Target, a pyridoxamine 5'-phosphate oxidase family protein from Flavobacteriales (possibly one domain of it): MKLTAEIKDSLSTSVLCWLATSSAENIPNVSPKEIFSYFENDSIIVANIASPQTVRNIKQNKNVCISFIDILKQKGFQLKGTAEVIEKSSSEFSKMENILTS

Starting nanobody: QVQLQESGGGLVQAGGSLRLSCAASGRTLSLRQMGWFRQAPGKEREFVATIFLLLGYTYYTDSVKGRFTISRDNAKNTVYLQMNSLKPDDTAVYYCAATTKGGRIRRKPEYYDYWGQGTQVTVSS

A model of the two together, with the target as the first chain:
Amino acid sequence: MKLTAEIKDSLSTSVLCWLATSSAENIPNVSPKEIFSYFENDSIIVANIASPQTVRNIKQNKNVCISFIDILKQKGFQLKGTAEVIEKSSSEFSKMENILTS
Amino acid sequence: QVQLQESGGGLVQAGGSLRLSCAASGRTLSLRQMGWFRQAPGKEREFVATIFLLLGYTYYTDSVKGRFTISRDNAKNTVYLQMNSLKPDDTAVYYCAATTKGGRIRRKPEYYDYWGQGTQVTVSS
Repeated sequence: MKLTAEIKDSLSTSVLCWLATSSAENIPNVSPKEIFSYFENDSIIVANIASPQTVRNIKQNKNVCISFIDILKQKGFQLKGTAEVIEKSSSEFSKMENILTS
Repeated sequence: QVQLQESGGGLVQAGGSLRLSCAASGRTLSLRQMGWFRQAPGKEREFVATIFLLLGYTYYTDSVKGRFTISRDNAKNTVYLQMNSLKPDDTAVYYCAATTKGGRIRRKPEYYDYWGQGTQVTVSS
């Protein structure tokens, strides 16, 4: 997917986003995320803290949905895509961490 | 519209502990992160720690990891900084700060809209 300027702006002003995942048995899971950012024009980085079911689901089924809403503007987005878990040992980890901490 | 009041500073010997408090009042519902900065004489104000107000995620500068703990009490609109194993290099004026910005961990003073008056922490050797 490609992130429009409108989506990027909405992500930058959102308090929470909600990350939906499914197990290999199609059991859904939804958890709130408070640390996130867009990345390039096609990706969202999300810090996964205290949500082990999210990690287990993604490793078995990469299909995810992220939802967020600006209540004051009454405008929301639902972004569907595939997810990958970036482990601390990955060469990509520090880049992702720097984006979330800048 | 938001007022921040620090307390808990003082003089302590190296190795000791202090607990800082920051009470927020006013229109606090828009706040997303609260944190602490410090400024030693002749130096620029530097980031110490921040906490996300809804889910409680925390982030620390490297020099205080394992020694300082930031926490919140939502019922009192108050954020705390527990400072353990204090070193003379921790001597500074500590400022509470708050921002309406979410999503990313905000480490730069420019991102913070509201500031307290500061409280002096002095660590003697």

The site on the target combines a loop around V15 and L16, the stretch from P32 to S37, nearby I49, and the end of the chain around L100 and T101. At the start, the binder's CDR1 reaches target V15 through R32, CDR2 gathers around target E34 and I35, and CDR3 makes backbone hydrogen bonds with target F36 and L100. Numbering is sequential along each chain, with no antibody scheme applied. All structures and binding outcomes here are computed, not measured. Each mutant is built on the best design so far, called the parent, and is compared with it.

The first substitution is G to T at position 102 in CDR3, where the glycine only grazes target S12 and S14. It is predicted to boost affinity, and the mutant becomes the parent. The threonine hydrogen bonds to the backbone of target S12 and S14 and rests against S14 and V15. A short side chain with both a hydroxyl and a methyl group seems well matched to this mix of exposed backbone and nonpolar surface. Further along the loop, binder I105, R106 and R107 gain hydrogen bonds to target S102, while some contact with target T101 is lost.

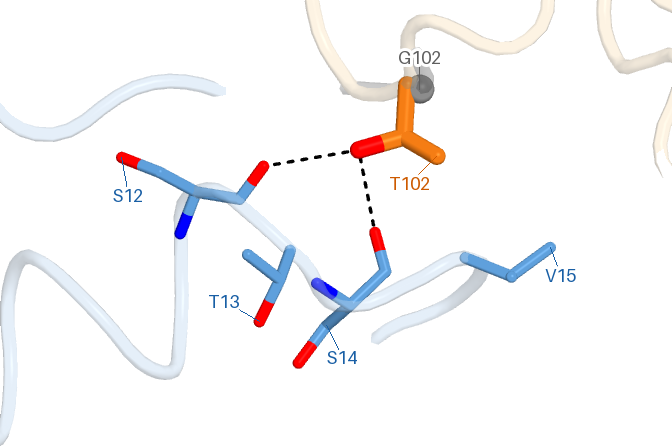
G to T at binder position 102, with the old residue in gray, the new one in orange and target S12, T13, S14 and V15 in blue. Dashes in these pictures mark polar contacts in a single prediction; the text goes by what most predictions agree on, which may be fewer bonds.

Next is R to P at position 104. The arginine lies against target S37 and L100 and hydrogen bonds to S37 and the backbone of I99. In the model, this mutant engages the target less strongly than the parent does. Proline still touches S37 and L100 but makes neither hydrogen bond, and binder R106 loses its bond to target S102. The position probably needs a polar group that can reach S37, though proline may also constrain the loop.

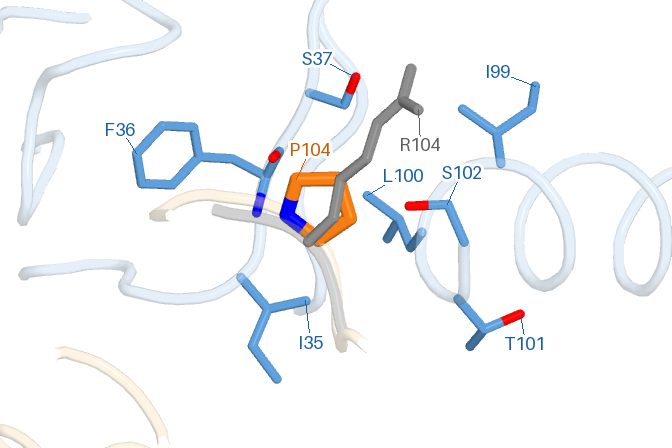
R to P at binder position 104, among target S37, I99, L100 and S102.

One mutant pairs L to F at position 53 with R to W at position 107. L53, in CDR2, only brushes target E34, while R107 sits against target T101 and shares a backbone hydrogen bond with S102. With both substitutions, predicted affinity falls. The phenylalanine remains marginal, and the tryptophan contacts and hydrogen bonds to S102 but leaves T101. The extra aromatic bulk appears to buy little, although the cost cannot be assigned to either position.

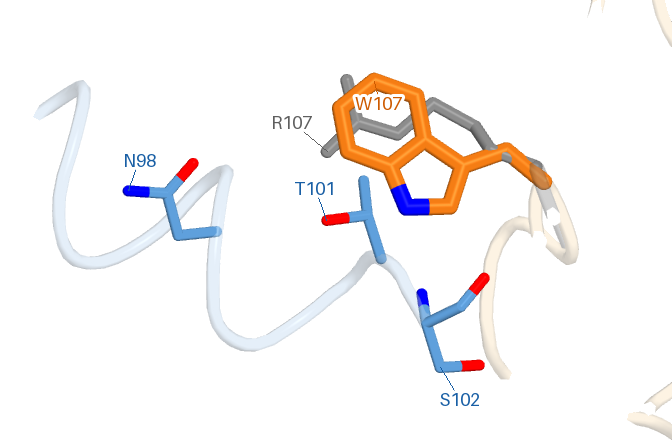
R to W at binder position 107, near target N98, T101 and S102.

F to Y at position 52 adds a hydroxyl to a CDR2 ring that lies on target E34 and I35. Compared with the parent, it is predicted to reduce affinity. The tyrosine touches the same residues, and its hydroxyl finds no hydrogen bond on the target. Binder L54 slips off target V15, and the CDR3 bonds around target T101 and S102 are reshuffled. The site may have no good place for the added polar group.

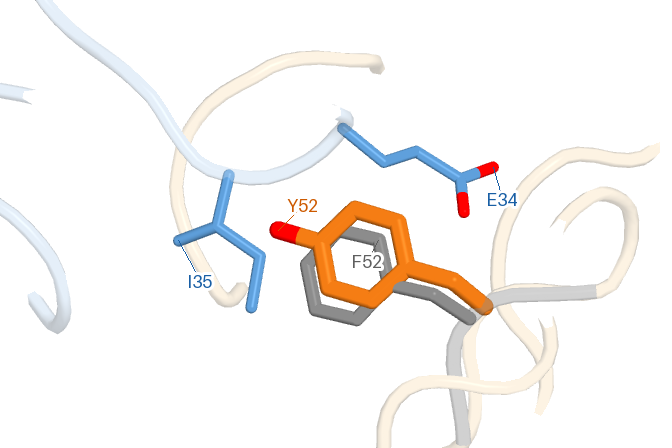
F to Y at binder position 52, against target E34 and I35.

T to G at position 102 comes together with Y to D at position 111, both in CDR3. The threonine holds target S12, S14 and V15, and the tyrosine leans on target S102. The pair is a computed setback for binding. Neither new residue keeps a steady contact, and the bonds from binder residues 105 to 107 to target S102 disappear. This undoes what the threonine brought and fits its role as an anchor, but the aspartate may add a cost of its own.

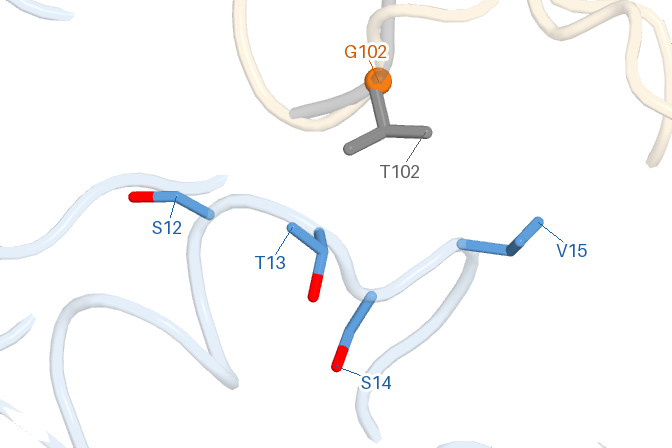
T to G at binder position 102, beside target S12, T13, S14 and V15.

I to M at position 105 replaces a side chain nestled against target I35 and T101, at a residue whose backbone bonds to target L100 and S102. The substitution is expected to compromise affinity. Methionine keeps all of these contacts and also touches the L100 residue more broadly, while binder L54 loses target V15. The contacts do not clearly explain the result. A branched, less flexible side chain may simply fit better here.

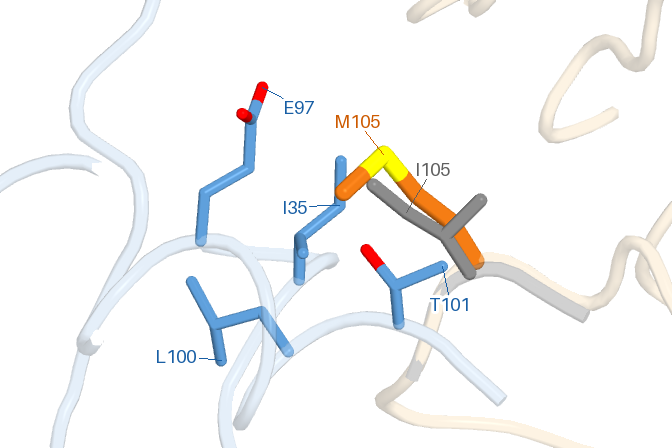
I to M at binder position 105, among target I35, E97, L100 and T101.

R to D at position 106 reverses the charge of a residue that hydrogen bonds to target S102. This mutant is predicted to hold the target less strongly than the parent does. The aspartate also hydrogen bonds to S102, so the contacts offer no explanation. Its shorter reach or its negative charge could be responsible.

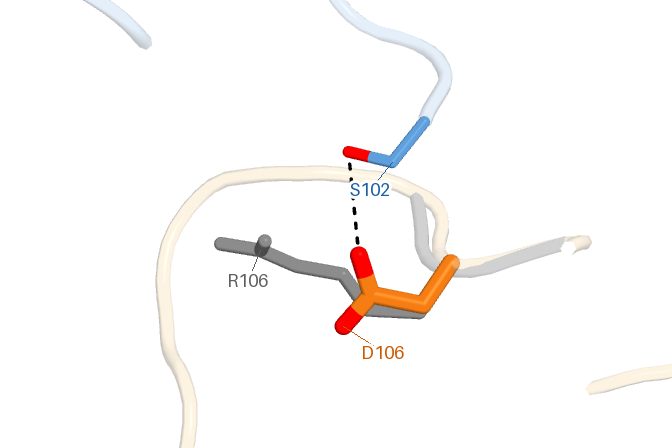
R to D at binder position 106, next to target S102.

Another mutant combines R to V at position 32 with Y to K at position 57. The arginine rests on target V15, and the tyrosine, in CDR2, spans target E34, I35 and I49. With these substitutions, modelled affinity drops. The valine hardly reaches V15, the lysine keeps only I49, and binder L54 also loses V15. Uncovering the nonpolar V15 and I35 is a plausible cause, but the two substitutions are not separated.

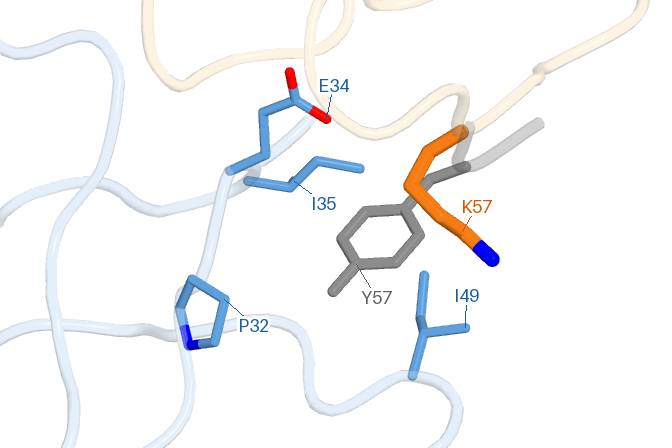
Y to K at binder position 57, near target P32, E34, I35 and I49.

T to Y at position 102 puts a large ring in place of the threonine that bonds to the backbone of target S12 and S14. Relative to the parent, it is predicted to reduce affinity sharply. The tyrosine touches T13, S14 and V15 and bonds to the T13 backbone, but the original hydrogen bonds are gone. A new bond from binder Y57 to the backbone of target P32 does not make up the difference. The ring is probably too long to present its hydroxyl where threonine does.

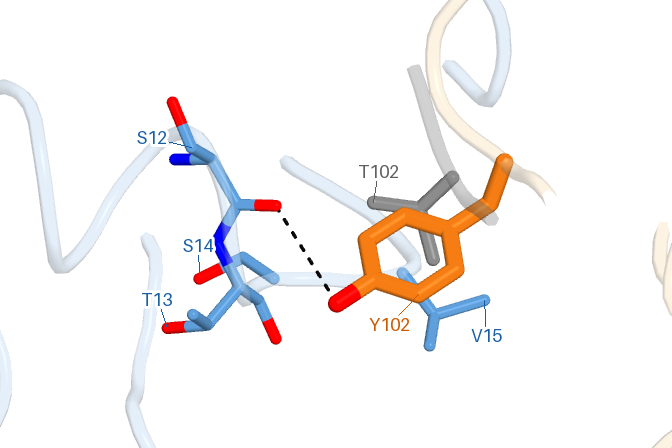
T to Y at binder position 102, beside target S12, T13, S14 and V15.

R to S at position 106 shortens the side chain that hydrogen bonds to target S102. Introduced into this binder, it is a predicted setback. The serine scarcely meets S102, although binder Y59 and R107 gain interactions with target T101. Since both serine and aspartate fare worse than arginine, side-chain size may matter at this position.

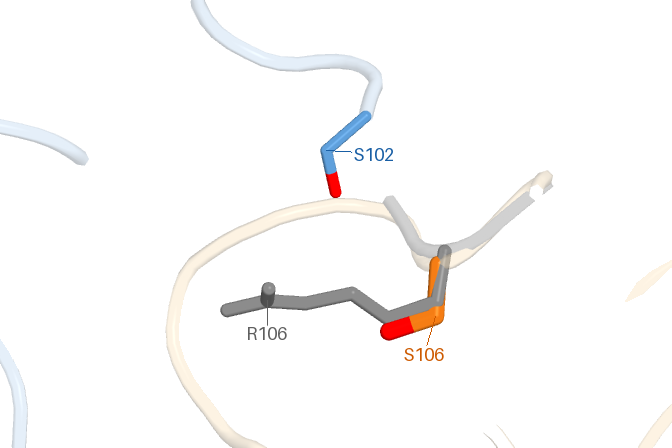
R to S at binder position 106, next to target S102.

R to H at position 104 revisits the arginine that contacts target S37, I99 and L100. The substitution boosts computed affinity, and this mutant becomes the parent. Histidine gives up the bond to I99, keeps the S37 hydrogen bond and the L100 contact, and now touches and bonds to target S102. Its compact polar ring seems suited to bridging the two serines, which proline cannot do. Binder Y59 gains contact with target I35, and R106 now lies against target S102 without a hydrogen bond.

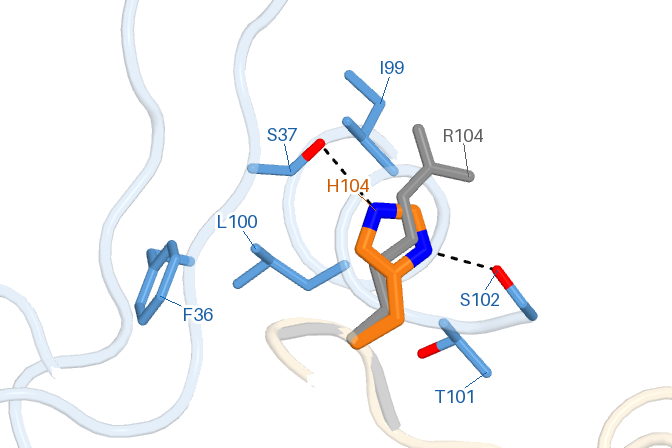
R to H at binder position 104, among target S37, I99, L100 and S102.

Y to F at position 59 is tested with Y to L at position 111. Y59, in CDR2, touches target I35 and I49, and Y111 touches target S102. In the model, the mutant engages the target about as strongly as the parent does, and it is not carried forward. Phenylalanine keeps I35 but not I49, and leucine keeps S102. Binder H104, R107 and K108 lose hydrogen bonds to target S102 while R106 regains its own. Neither tyrosine hydroxyl appears essential, unless opposing effects cancel.

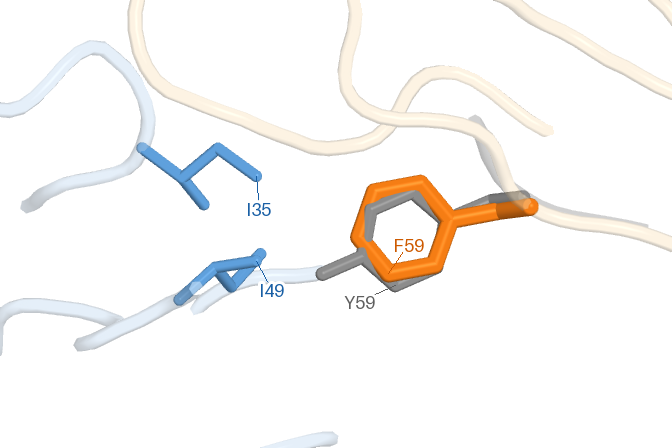
Y to F at binder position 59, near target I35 and I49.

L to I at position 54 is joined by R to F at position 106. The leucine covers target V15 and L16 and bonds through its backbone to E34, while the arginine lies against target S102. With the pair, predicted affinity rises, and both substitutions enter the parent. Isoleucine keeps the leucine's contacts and adds close contact with E34, and phenylalanine stays against S102. A snugger fit at 54 or a broad ring at 106 could account for the gain, and neither is tested alone. Position 106 evidently can do without a positive charge in this setting.

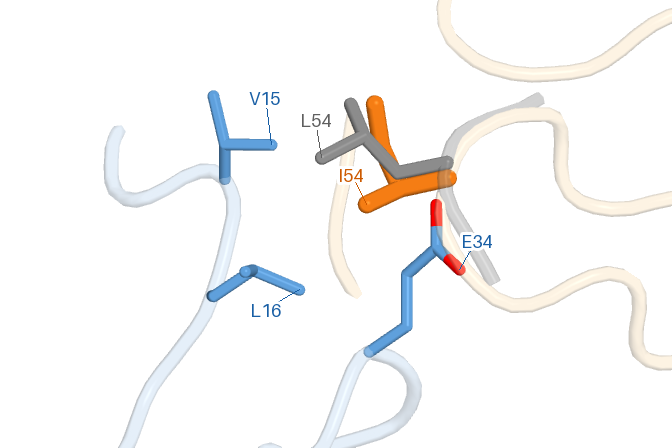
L to I at binder position 54, against target V15, L16 and E34.

The next mutant carries Y to Q at position 57 and I to V at position 105. The tyrosine spans target E34, I35 and I49, and the isoleucine contacts target I35 and T101, with backbone bonds to L100 and S102. Compared with the parent, the pair is predicted to reduce affinity greatly. The model finds no reliable binding arrangement, so new contacts cannot be read. Both substitutions trim nonpolar surface next to I35, which might be the cause.

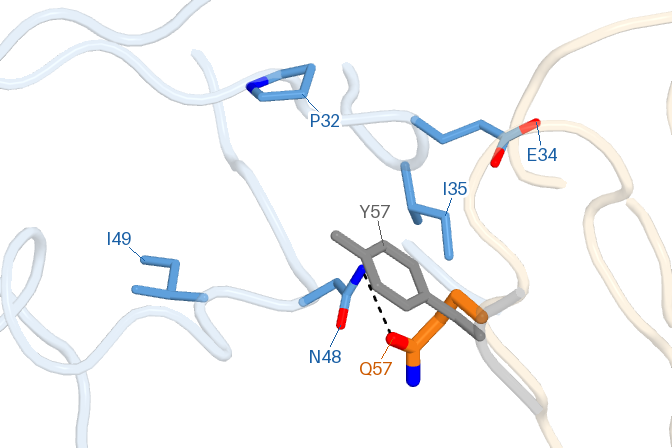
Y to Q at binder position 57, near target P32, E34, I35 and I49.

Y to V at position 57 is combined with G to T at position 103. The tyrosine again starts on target E34, I35 and I49, and the glycine shares a backbone hydrogen bond with target F36. Together they are a large predicted setback, and the binder cannot be placed with confidence. A side chain at 103 may crowd the close approach of the two backbones, though the valine could also contribute.

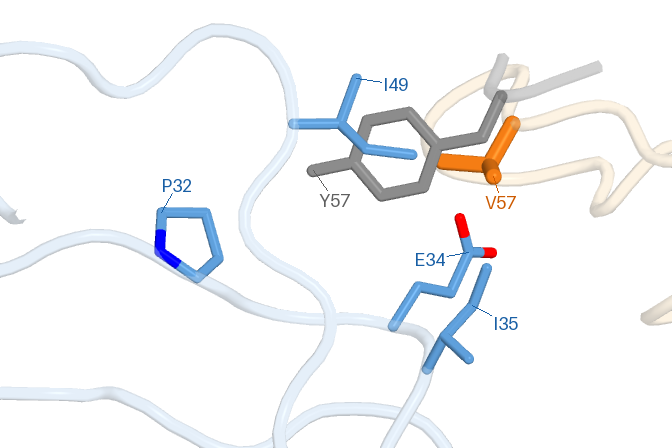
Y to V at binder position 57, near target P32, E34, I35 and I49.

T to V at position 102 and G to R at position 103 alter neighbouring residues, one bonded to the backbone of target S12 and S14 and the other to that of F36. The pair is expected to compromise affinity severely, and the modelled complex is too uncertain to show contacts. Valine has threonine's shape but lacks its hydroxyl, and arginine adds bulk where there was none. Both mutants that replace G103 fare far worse, which casts suspicion on that change without isolating it.

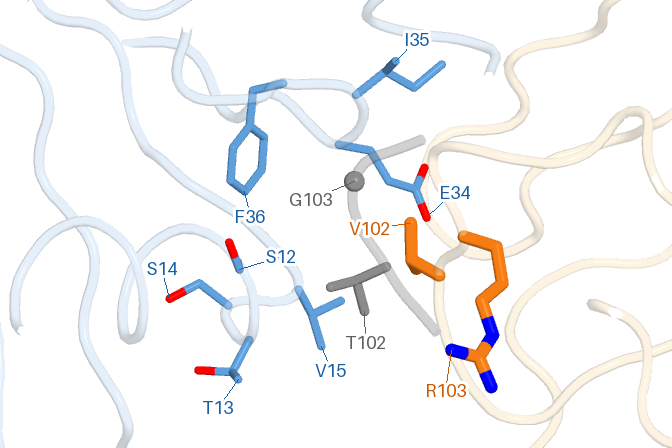
T to V at binder position 102 and G to R at position 103, with target S12 to V15 and E34 to F36.

Y to P at position 57 replaces, on its own, the tyrosine lying across target E34, I35 and I49. This mutant is predicted to engage the target more strongly than the parent does, and it is kept. Proline touches only I35, so added contact does not explain the gain. It may stiffen CDR2 in a favourable shape. The tyrosine is thus dispensable, and its removal alone need not explain the earlier losses with lysine, glutamine and valine, each of which came with a second substitution.

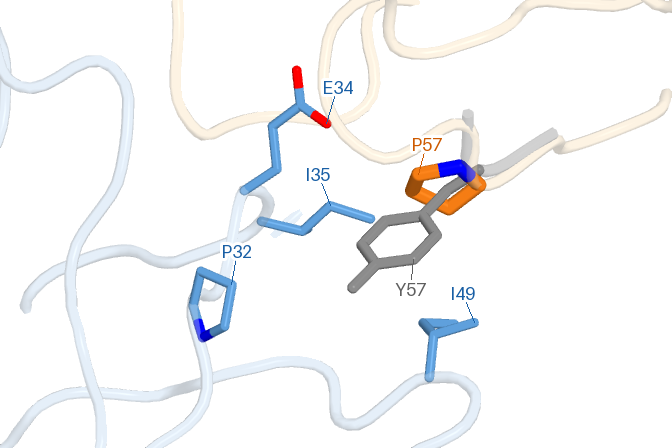
Y to P at binder position 57, near target P32, E34, I35 and I49.

That mutant is the best design overall. It carries I54, P57, T102, H104 and F106, has a confidently modelled interface, and is predicted to bind far better than the starting nanobody.

Final design: QVQLQESGGGLVQAGGSLRLSCAASGRTLSLRQMGWFRQAPGKEREFVATIFLILGPTYYTDSVKGRFTISRDNAKNTVYLQMNSLKPDDTAVYYCAATTKTGHIFRKPEYYDYWGQGTQVTVSS

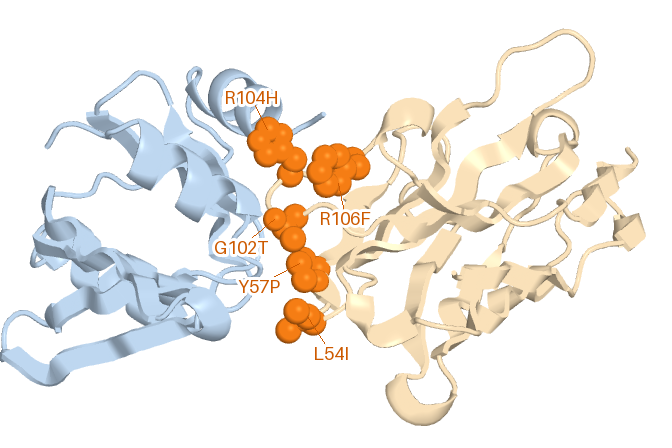
The whole final complex, with the target in pale blue, the binder in pale orange and the side chains that differ from the start as orange spheres.

The predictions favor a binder whose CDR3 runs close along the target's backbone. They favor threonine at 102 to bond with target S12 and S14, glycine at 103 against F36, and histidine at 104 to bridge S37 and S102. Isoleucine suits 105, over target I35, and a large side chain seems preferable at 106. Backbone bonds from binder 105, 107 and 108 hold the target's chain end. Target S102 is the last residue modelled, so these contacts deserve caution if the real protein continues beyond it.

In CDR2, the predictions favor nonpolar residues over target L16 and P32 to I35: phenylalanine at 52, isoleucine or leucine at 54, leucine at 55, proline at 57 and an aromatic ring at 59. The backbone bonds from 54 and 55 to target E34 persist from start to finish, as does the contact of binder R32 with target V15. The substitutions to avoid are tyrosine at 52 or 102, proline at 104, methionine at 105, and aspartate or serine at 106. On less direct evidence, the same goes for any side chain at 103 and for losing the hydroxyl at 102.